The target is an ATP-binding protein, or possibly one domain of it. The site combines a helical face, a pair of strands and the adjoining loops, and is rich in acidic side chains.

Target sequence: MDIELGIQNVARAVTFSTEESAEAVNATISAAVAENKPIVLNDDKGRRIIVPAGALGYAIVGSETKHAVGFGAL

Starting nanobody (VHH) sequence: QVQLVESGGGLVQAEGSLRLSCLVSGDLFIDAFLGWYRQAPGKQREFVARIDSLGVRAYADSVRGRFTISKDNSKKTLYLQMGSLQPEDTAVYYCRLVSDRDYWGQGTQVTVSS

The two are predicted to dock like this:
């Protein structure tokens, strides 16, 4: 499943793939934002993705259609 | 070198409580993503709860307010306190550890009778 995190004051979004379900990711982001704590997610390569709650601009969770396109930064 | 051993499953009446435990062997416990998943017969595995290395807890909507995930770093043990259990909570519950790799336990059966 693909994730896109928009970061305030950063032009390039953070994108990665994860083995976690969309529900797990949604719940993690919501809980972290509500508690004003860092968002901590893992990708499918064992990396830890950490975003301070105040730095998050937007999140796009899950989309199989993004995986099929090569449009880049259109 | 990482092994996960679940325990605490069993048969419980509706509105009852159970506490699941997952003992983690190895050095990855403190820095790992830890979680609980479940799979009912004939269904896909679904998310239940996770706790990260900073202690932030997240829950599926279906269990929020009824289940509590926690961990004890000194015992390298992950817990799931399940309250207000309903028949639809019947499933095999799996412990998951994610770090540089993805680790699963063998599962423990939870059965909720009405």
């Amino acid at each position: 499943m693909d994730i896109e995190l928009g970061i305030q004051n950063v032009a390039r979004a953070v994108t990665f793939s994860t083995e976690e379900s969309a529900e797990a990711v949604n719940a993690t982001i919501s809980a972290a934002v509500a508690e004003n704590k860092p968002i901590v997610l893992n990708d499918d390569k064992g990396r830890r993705i950490i975003v301070p709650a105040g730095a998050l601009g937007y999140a796009i969770v899950g989309s199989e259609t993004k995986h099929a396109v090569g449009f880049g930064a259109l | 070198q990482v092994q996960l051993v679940e325990s605490g499953g069993g048969l419980v009446q509706a509105e009852g409580s159970l506490r699941l435990s997952c003992l983690v062997s190895g050095d990855l416990f403190i820095d790992a993503f830890l979680g609980w998943y479940r799979q009912a017969p004939g269904k896909q595995r679904e998310f239940v709860a996770r706790i990260d290395s900073l202690g932030v807890r997240a829950y599926a909507d279906s269990v929020r307010g009824r289940f509590t995930i926690s961990k004890d770093n000194s015992k390298k043990t992950l817990y799931l306190q399940m309250g207000s259990l309903q028949p639809e909570d019947t499933a095999v519950y799996y412990c998951r550890l994610v770090s540089d790799r993805d680790y699963w336990g063998q599962g423990t059966q939870v059965t909720v009778s009405s």

Numbering is sequential along each chain and follows no antibody scheme. All structures are computed, and every binding outcome comes from assessing a modelled interface, not from measurement.

In the starting model, the nanobody's CDR1 meets the target's strand residues Val40 to Asn42 and Arg48. CDR2 spans the target's Val40 and the helix around Thr28, framework Phe47 rests on the target's Glu23 and Ala24, and CDR3 lies near the target's Glu19 and Gly46. All substitutions are in the nanobody. Each variant is built on and compared with the baseline, the best design up to that point.

## Variant 1: Phe33Ile and Arg50Tyr

With Phe33Ile in CDR1 and Arg50Tyr in CDR2, predicted binding is reduced. In the baseline, Phe33 packs against the target's Val40, Leu41, Asn42 and Arg48. The nanobody's Arg50 forms a salt bridge with target Glu20 and hydrogen bonds to target Thr28 and the Val40 backbone. The variant has no reliable placement, and either the lost ring or the lost charge could be responsible.

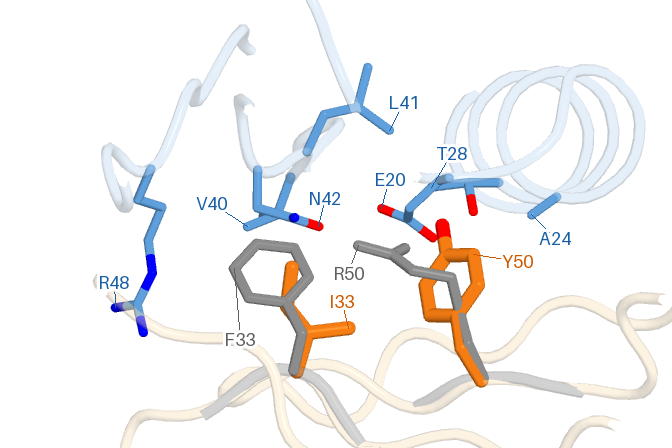
Phe33Ile and Arg50Tyr on the baseline pose near target Glu20, Thr28, Val40 and Arg48, with old side chains gray, new ones orange and target residues blue. Here and below, any dashes link polar atoms that lie close in one sampled model; the description keeps to bonds found in a majority of the models.

## Variant 2: Phe33Ser and Arg50Glu

Combining Phe33Ser with Arg50Glu is predicted to be deleterious, and the model settles on no clear binding mode. Serine offers little of the ring's packing surface, while glutamate would put a negative charge beside the target's Glu20. Both are plausible costs, but they cannot be separated here.

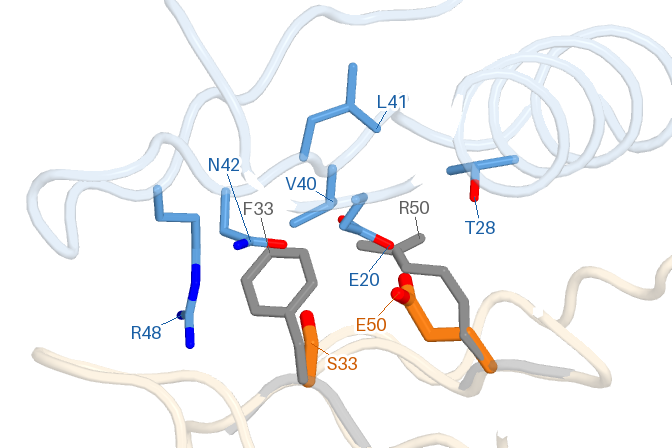
Phe33Ser and Arg50Glu on the baseline pose, with target Glu20, Thr28, Val40 and Arg48.

## Variant 3: Asp52Arg

The CDR2 substitution Asp52Arg gives a nanobody that is expected to be a weaker binder. Asp52 lies against the target's Val40, whereas the arginine variant cannot be positioned with confidence. This spot may need a short acidic group, and arginine is both long and positive.

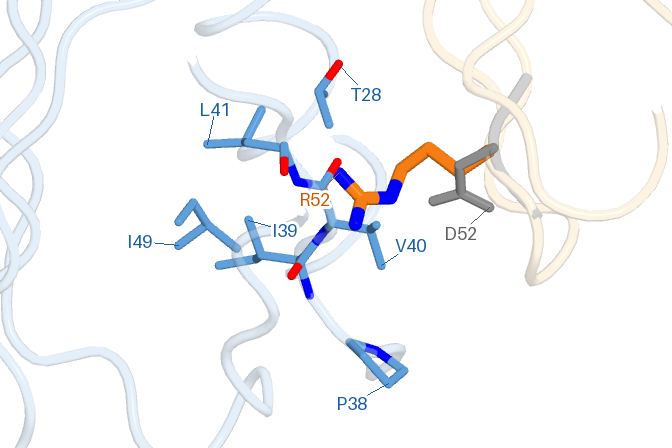
Asp52Arg on the baseline pose, with target Thr28, Pro38, Val40 and Leu41.

## Variant 4: Asp100Leu

Carrying Asp100Leu in CDR3, the nanobody is predicted to bind worse. Asp100 only grazes the target's Gly46, so its contacts do not explain the result, and the variant's orientation is uncertain. A bulky hydrophobic side chain may sit poorly beside this polar target loop.

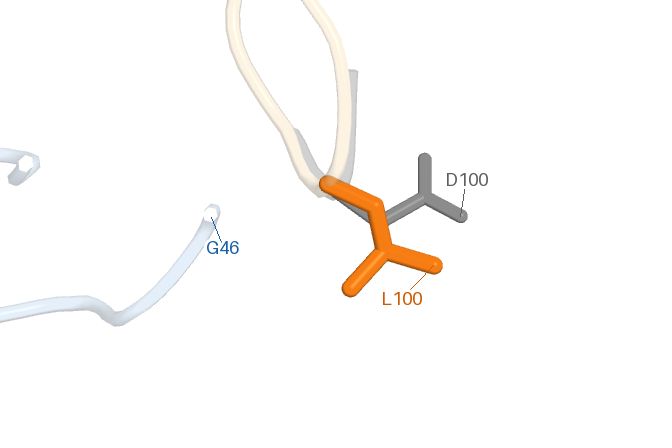
Asp100Leu on the baseline pose, beside target Gly46.

## Variant 5: Val56Gln

When CDR2 receives Val56Gln, predicted binding is improved. Val56 packs against the target's Ala32 and Lys37. Glutamine gives up the first contact, keeps the second and adds a hydrogen bond to the backbone of target Pro38. Its longer, amide-tipped side chain apparently reaches a polar partner that valine cannot use. This variant becomes the baseline.

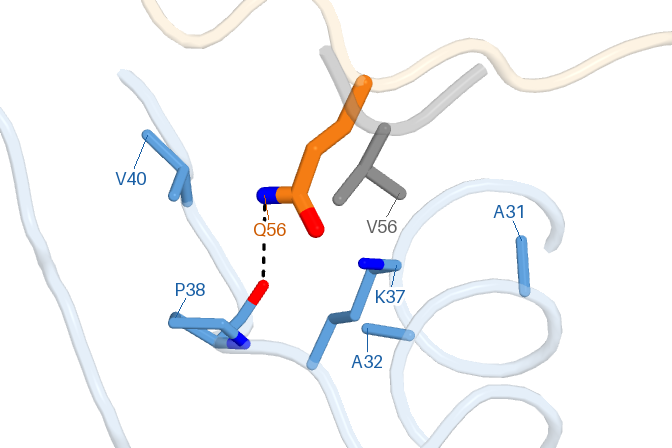
Val56Gln with target Ala32, Lys37, Pro38 and Val40.

## Variant 6: Asp100Gly

Asp100Gly is predicted to be neutral. The aspartate brushes the target's Asp44, Lys45 and Gly46, and glycine stays in similarly light contact with Asp44 and Gly46. The side chain seems to contribute little in this setting, and the baseline keeps Asp100.

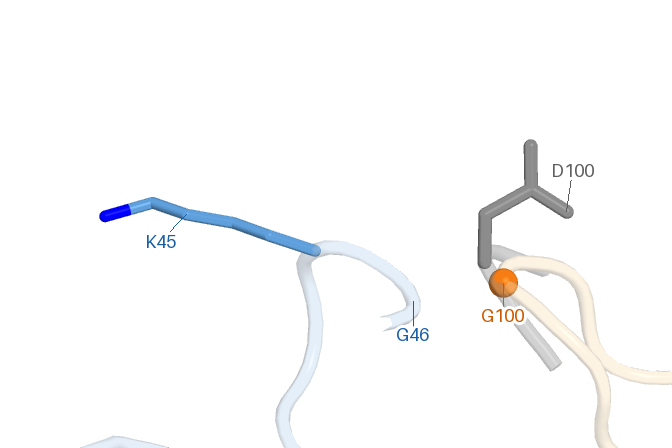
Asp100Gly beside target Lys45 and Gly46.

## Variant 7: Leu54Ile

After Leu54Ile in CDR2, predicted binding is essentially unchanged. Both isomers pack against the target's Val40, suggesting that this hydrophobic contact is indifferent to where the side chain branches. Leu54 is retained.

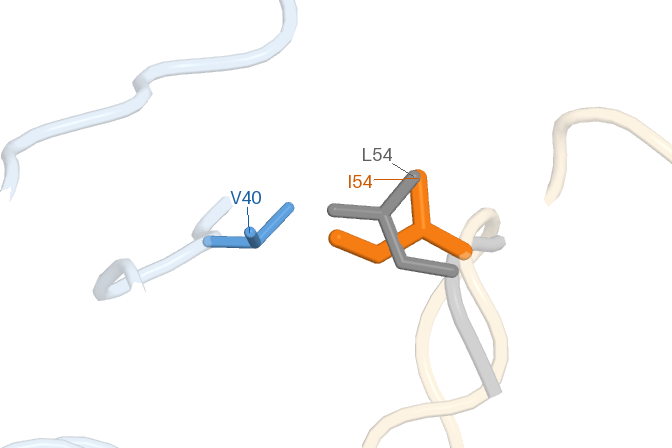
Leu54Ile next to target Val40.

## Variant 8: Phe33Tyr

With Phe33Tyr, the nanobody is expected to be a much weaker binder. The ring's packing against target Val40, Leu41, Asn42 and Arg48 gives way to a complex with no dependable arrangement. Only a hydroxyl is added, which suggests a close-fitting site with no room or partner for it. Together with the isoleucine and serine variants, this points to a preference for phenylalanine itself.

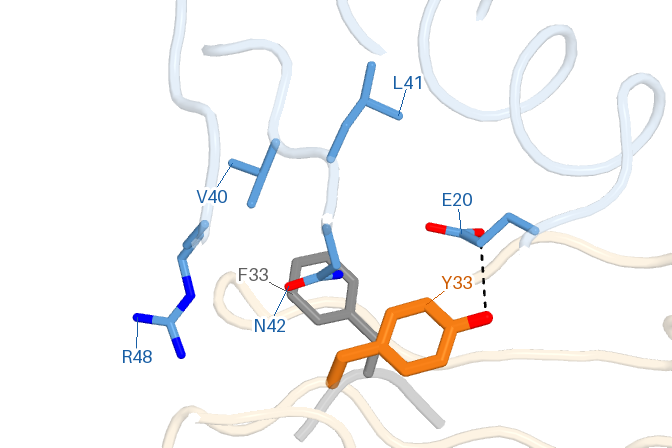
Phe33Tyr with target Glu20, Val40, Leu41, Asn42 and Arg48.

## Variant 9: Leu54Val

Leu54Val leaves predicted binding about the same. The shorter valine makes no persistent contact with the target, where leucine reaches Val40. Since that packing goes at no evident cost, position 54 is probably peripheral. The baseline stands.

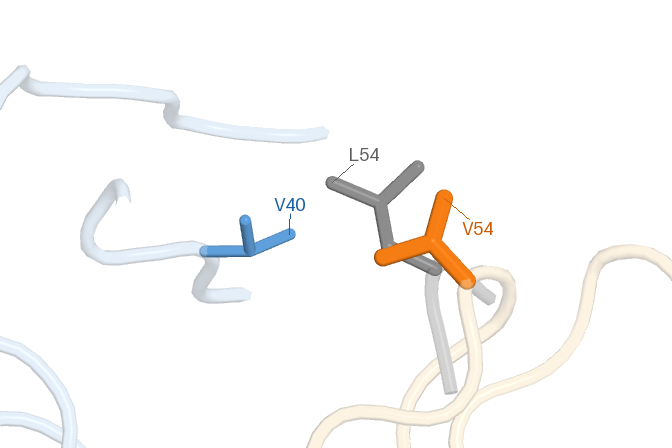
Leu54Val near target Val40.

## Variant 10: Asp102Ser

In CDR3, Asp102Ser is predicted to be beneficial. Asp102 holds a negative charge close to the target's Glu19, whereas the uncharged serine just brushes that residue. The nanobody's Asp100 also comes to pack against target Lys45. Relief of charge repulsion is the likeliest explanation, and Ser102 enters the baseline.

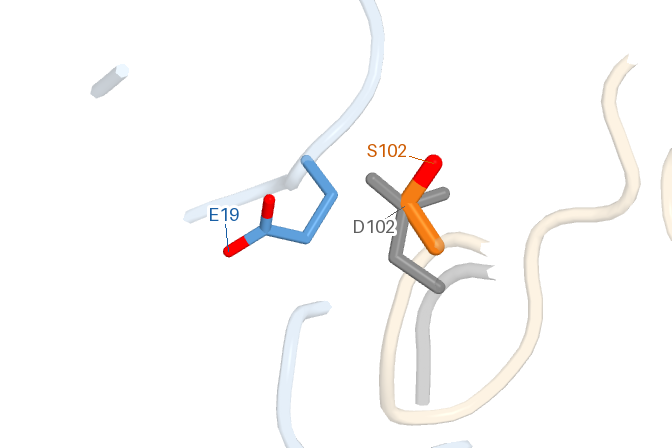
Asp102Ser beside target Glu19.

## Variant 11: Asp52Asn

The Asp52Asn variant is predicted to bind far worse. Asparagine keeps only marginal contact with the target's Val40, and the nanobody's Ser99 loses a backbone hydrogen bond to target Asn42. Because aspartate and asparagine are nearly the same size, the carboxylate itself appears to matter, although it forms no salt bridge with the target to explain why.

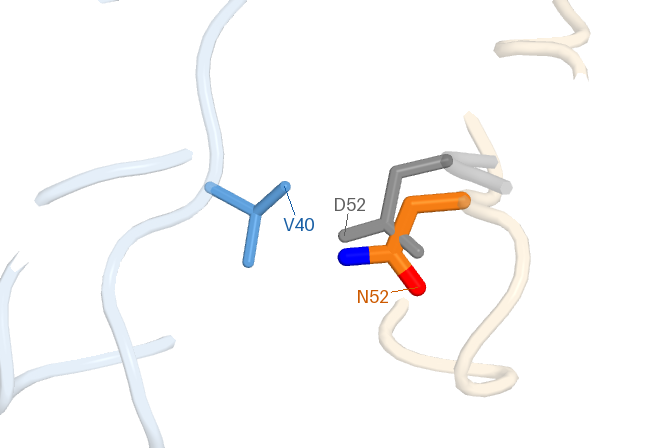
Asp52Asn next to target Val40.

## Variant 12: Asp100Gly

Introduced into the baseline that now carries Ser102, Asp100Gly is predicted to be beneficial. Packing against target Lys45 is replaced by light contact with target Glu19 and the stretch from Asn42 to Gly46. The nanobody's Ser102 gains a backbone hydrogen bond to target Glu19, while its Ser99 loses the one to target Asn42.

The same substitution is neutral in variant 6, where Asp102 is still present. Glycine may let CDR3 settle toward the target's Glu19 only once that repulsion is gone. Gly100 is carried forward.

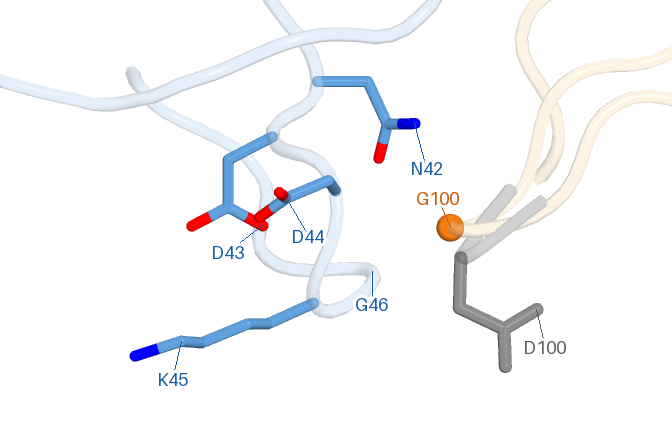
Asp100Gly along the target segment from Asn42 to Gly46.

## Variant 13: Asp52Asn

When Asp52Asn is made alongside Gly100, predicted binding is greatly reduced. Contact with target Val40 again fades. The nanobody's Val98 stops packing against target Glu20, and a backbone hydrogen bond gained between its Asp31 and target Arg48 does not compensate. With arginine also disfavored, the carboxylate may help hold CDR2 in shape, though the contacts do not establish this.

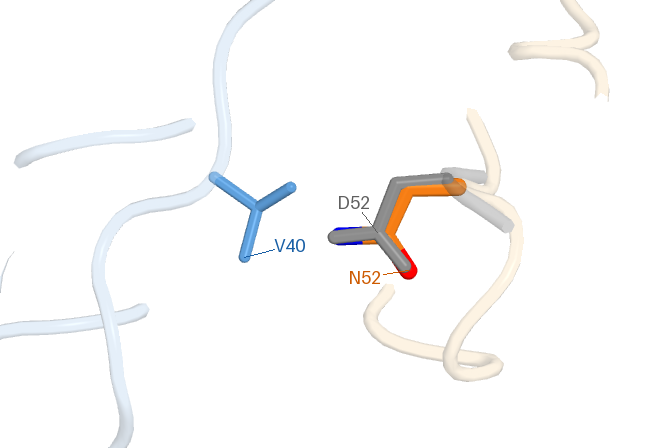
Asp52Asn beside target Val40.

## Variant 14: Arg96Ser and Ser99Leu

With Arg96Ser and Ser99Leu in CDR3, the nanobody is expected to be a stronger binder. Ser96 gives up the arginine's hydrogen bond to the backbone of target Glu19. Leu99 packs against target Gly46, which serine merely skims.

Elsewhere, the nanobody's Gly100 gains a backbone hydrogen bond to target Asn42, and its Val98 and Leu54 gain packing against target Glu19 and Val40, respectively. Its Arg50 loses packing against target Glu20, and its Ser102 loses the backbone bond to target Glu19. CDR3 seems to reseat, but neither substitution can be credited alone. Both join the baseline.

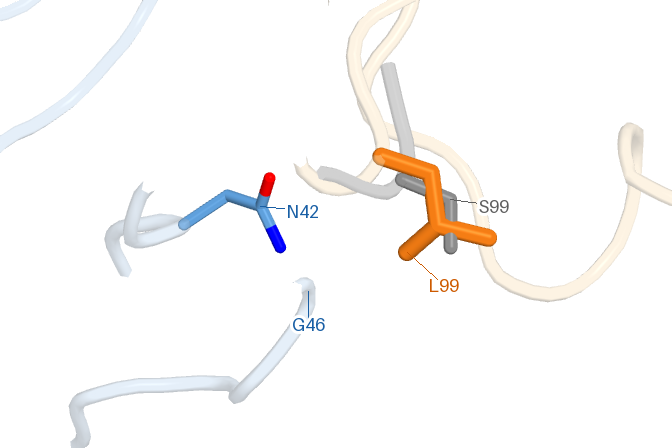
Ser99Leu with target Asn42 and Gly46.

## Variant 15: Ile30Asp and Ser53Ala

Ile30Asp in CDR1 and Ser53Ala in CDR2 yield a design that is predicted to bind better. Neither residue at position 30 contacts the target consistently. Alanine forfeits the hydrogen bond from Ser53 to target Arg48, and the nanobody's Leu54 loses its packing against target Val40. These contacts do not account for the gain, which cannot be assigned to either substitution. The pair is adopted.

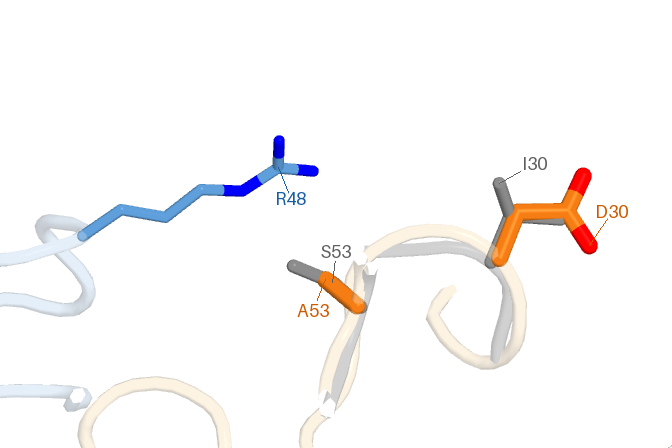
Ile30Asp and Ser53Ala with target Arg48.

## Variant 16: Gly100Tyr and Arg101His

Together, Gly100Tyr and Arg101His are predicted to be strongly deleterious. In the baseline, the Gly100 backbone hydrogen-bonds to target Asn42, and the nanobody's Arg101 lightly touches target Glu19. No trustworthy complex emerges for the variant. Tyrosine may crowd the target loop, but the loss of positive charge near Glu19 could also contribute.

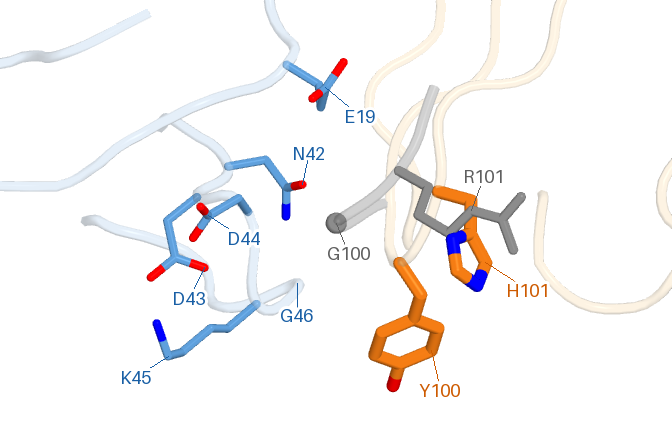
Gly100Tyr and Arg101His on the baseline pose, with target Glu19 and Asn42 to Gly46.

## Variant 17: Gln56Val

On reverting position 56 with Gln56Val, predicted binding is reduced. The hydrogen bond to the backbone of target Pro38 disappears, leaving only glancing contact with target Lys37 and Pro38. This mirrors variant 5 and supports the inference that glutamine's amide is what helps. Gln56 stays.

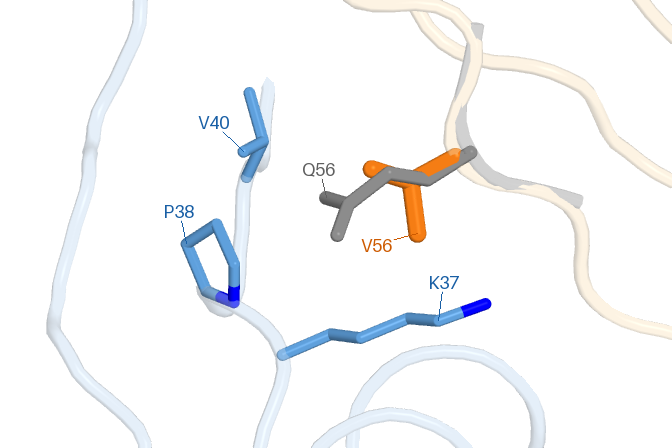
Gln56Val with target Lys37, Pro38 and Val40.

## Variant 18: Leu54Ile and Gly100Ala

The nanobody bearing Leu54Ile and Gly100Ala is expected to be a far weaker binder, and its placement is unresolved. In the baseline, Leu54 hardly reaches target Val40 and Arg48, while Gly100 makes the backbone bond to target Asn42. Leu54Ile is neutral in an earlier background, so alanine is the likelier cause, though it is not tested alone. Even a methyl group may hinder a close approach or a backbone shape that glycine allows.

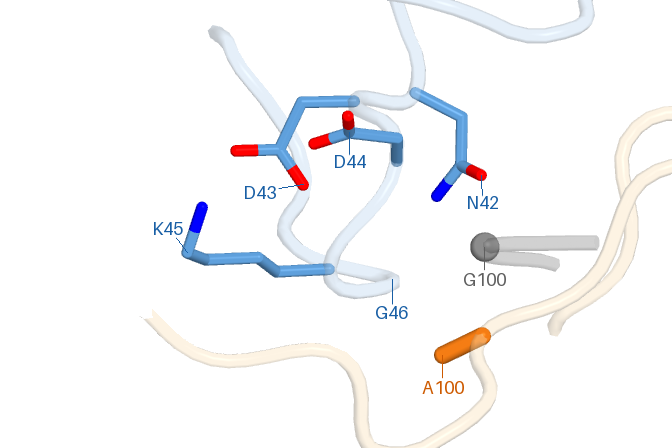
Gly100Ala on the baseline pose, along target Asn42 to Gly46.

## Variant 19: Gly100Arg and Ser102Tyr

With Gly100Arg and Ser102Tyr, predicted binding is sharply reduced. Arg100 packs against target Lys45, a like-charged residue, and the backbone bond to target Asn42 passes from position 100 to the nanobody's Leu99. Tyr102 trades serine's hydrogen bond to target Glu19 for packing against target Glu19 and Glu20 and a bond to the target's Ser21 backbone.

Meanwhile, the nanobody's Val98 loses its packing against target Glu19 and Asn42. The larger side chains may make their new contacts by displacing CDR3, although their separate effects are unknown. Neither is kept.

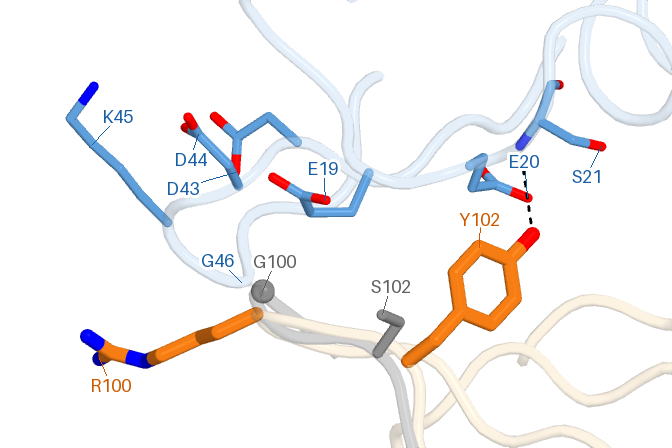
Gly100Arg and Ser102Tyr with target Glu19 to Ser21 and Asp43 to Gly46.

## The final design and what the target favors

The best design overall is variant 15, which carries Ile30Asp, Ser53Ala, Val56Gln, Arg96Ser, Ser99Leu, Asp100Gly and Asp102Ser. It is predicted to bind far better than the starting nanobody, with a confidently modelled interface.

Final sequence: QVQLVESGGGLVQAEGSLRLSCLVSGDLFDDAFLGWYRQAPGKQREFVARIDALGQRAYADSVRGRFTISKDNSKKTLYLQMGSLQPEDTAVYYCSLVLGRSYWGQGTQVTVSS

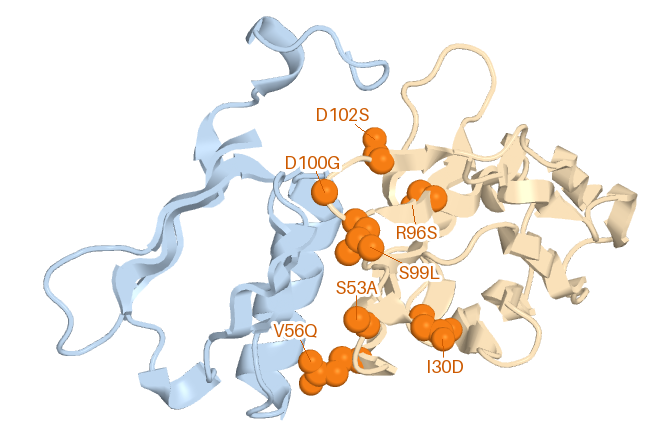
The whole final complex, with the target pale blue, the nanobody pale orange and side chains that differ from the start as orange spheres.

At the center of the interface, the predictions favor nanobody Phe33 against the target's strands and Asp52 beside target Val40. The nanobody's Arg50 links target Glu20, Thr28 and Val40, though it is never substituted alone. Position 56 prefers glutamine to valine, probably for its bond to the target's Pro38 backbone, while position 54 tolerates leucine, isoleucine or valine.

The final model adds support that is not directly tested. The nanobody's Asp31 forms a salt bridge with target Arg48, its Tyr37 hydrogen-bonds to target Ser21, and its Phe47 and Ala58 rest on the target helix.

In CDR3, the predictions favor a close fit, with Val98 against target Glu19, Glu20 and Asn42, Leu99 against target Gly46, glycine at 100 and a small, uncharged hydrogen-bonding residue at 102. They disfavor negative charge facing the target's Glu19, bulk at nanobody position 100, replacement of the Asp52 carboxylate, and even an added hydroxyl on Phe33.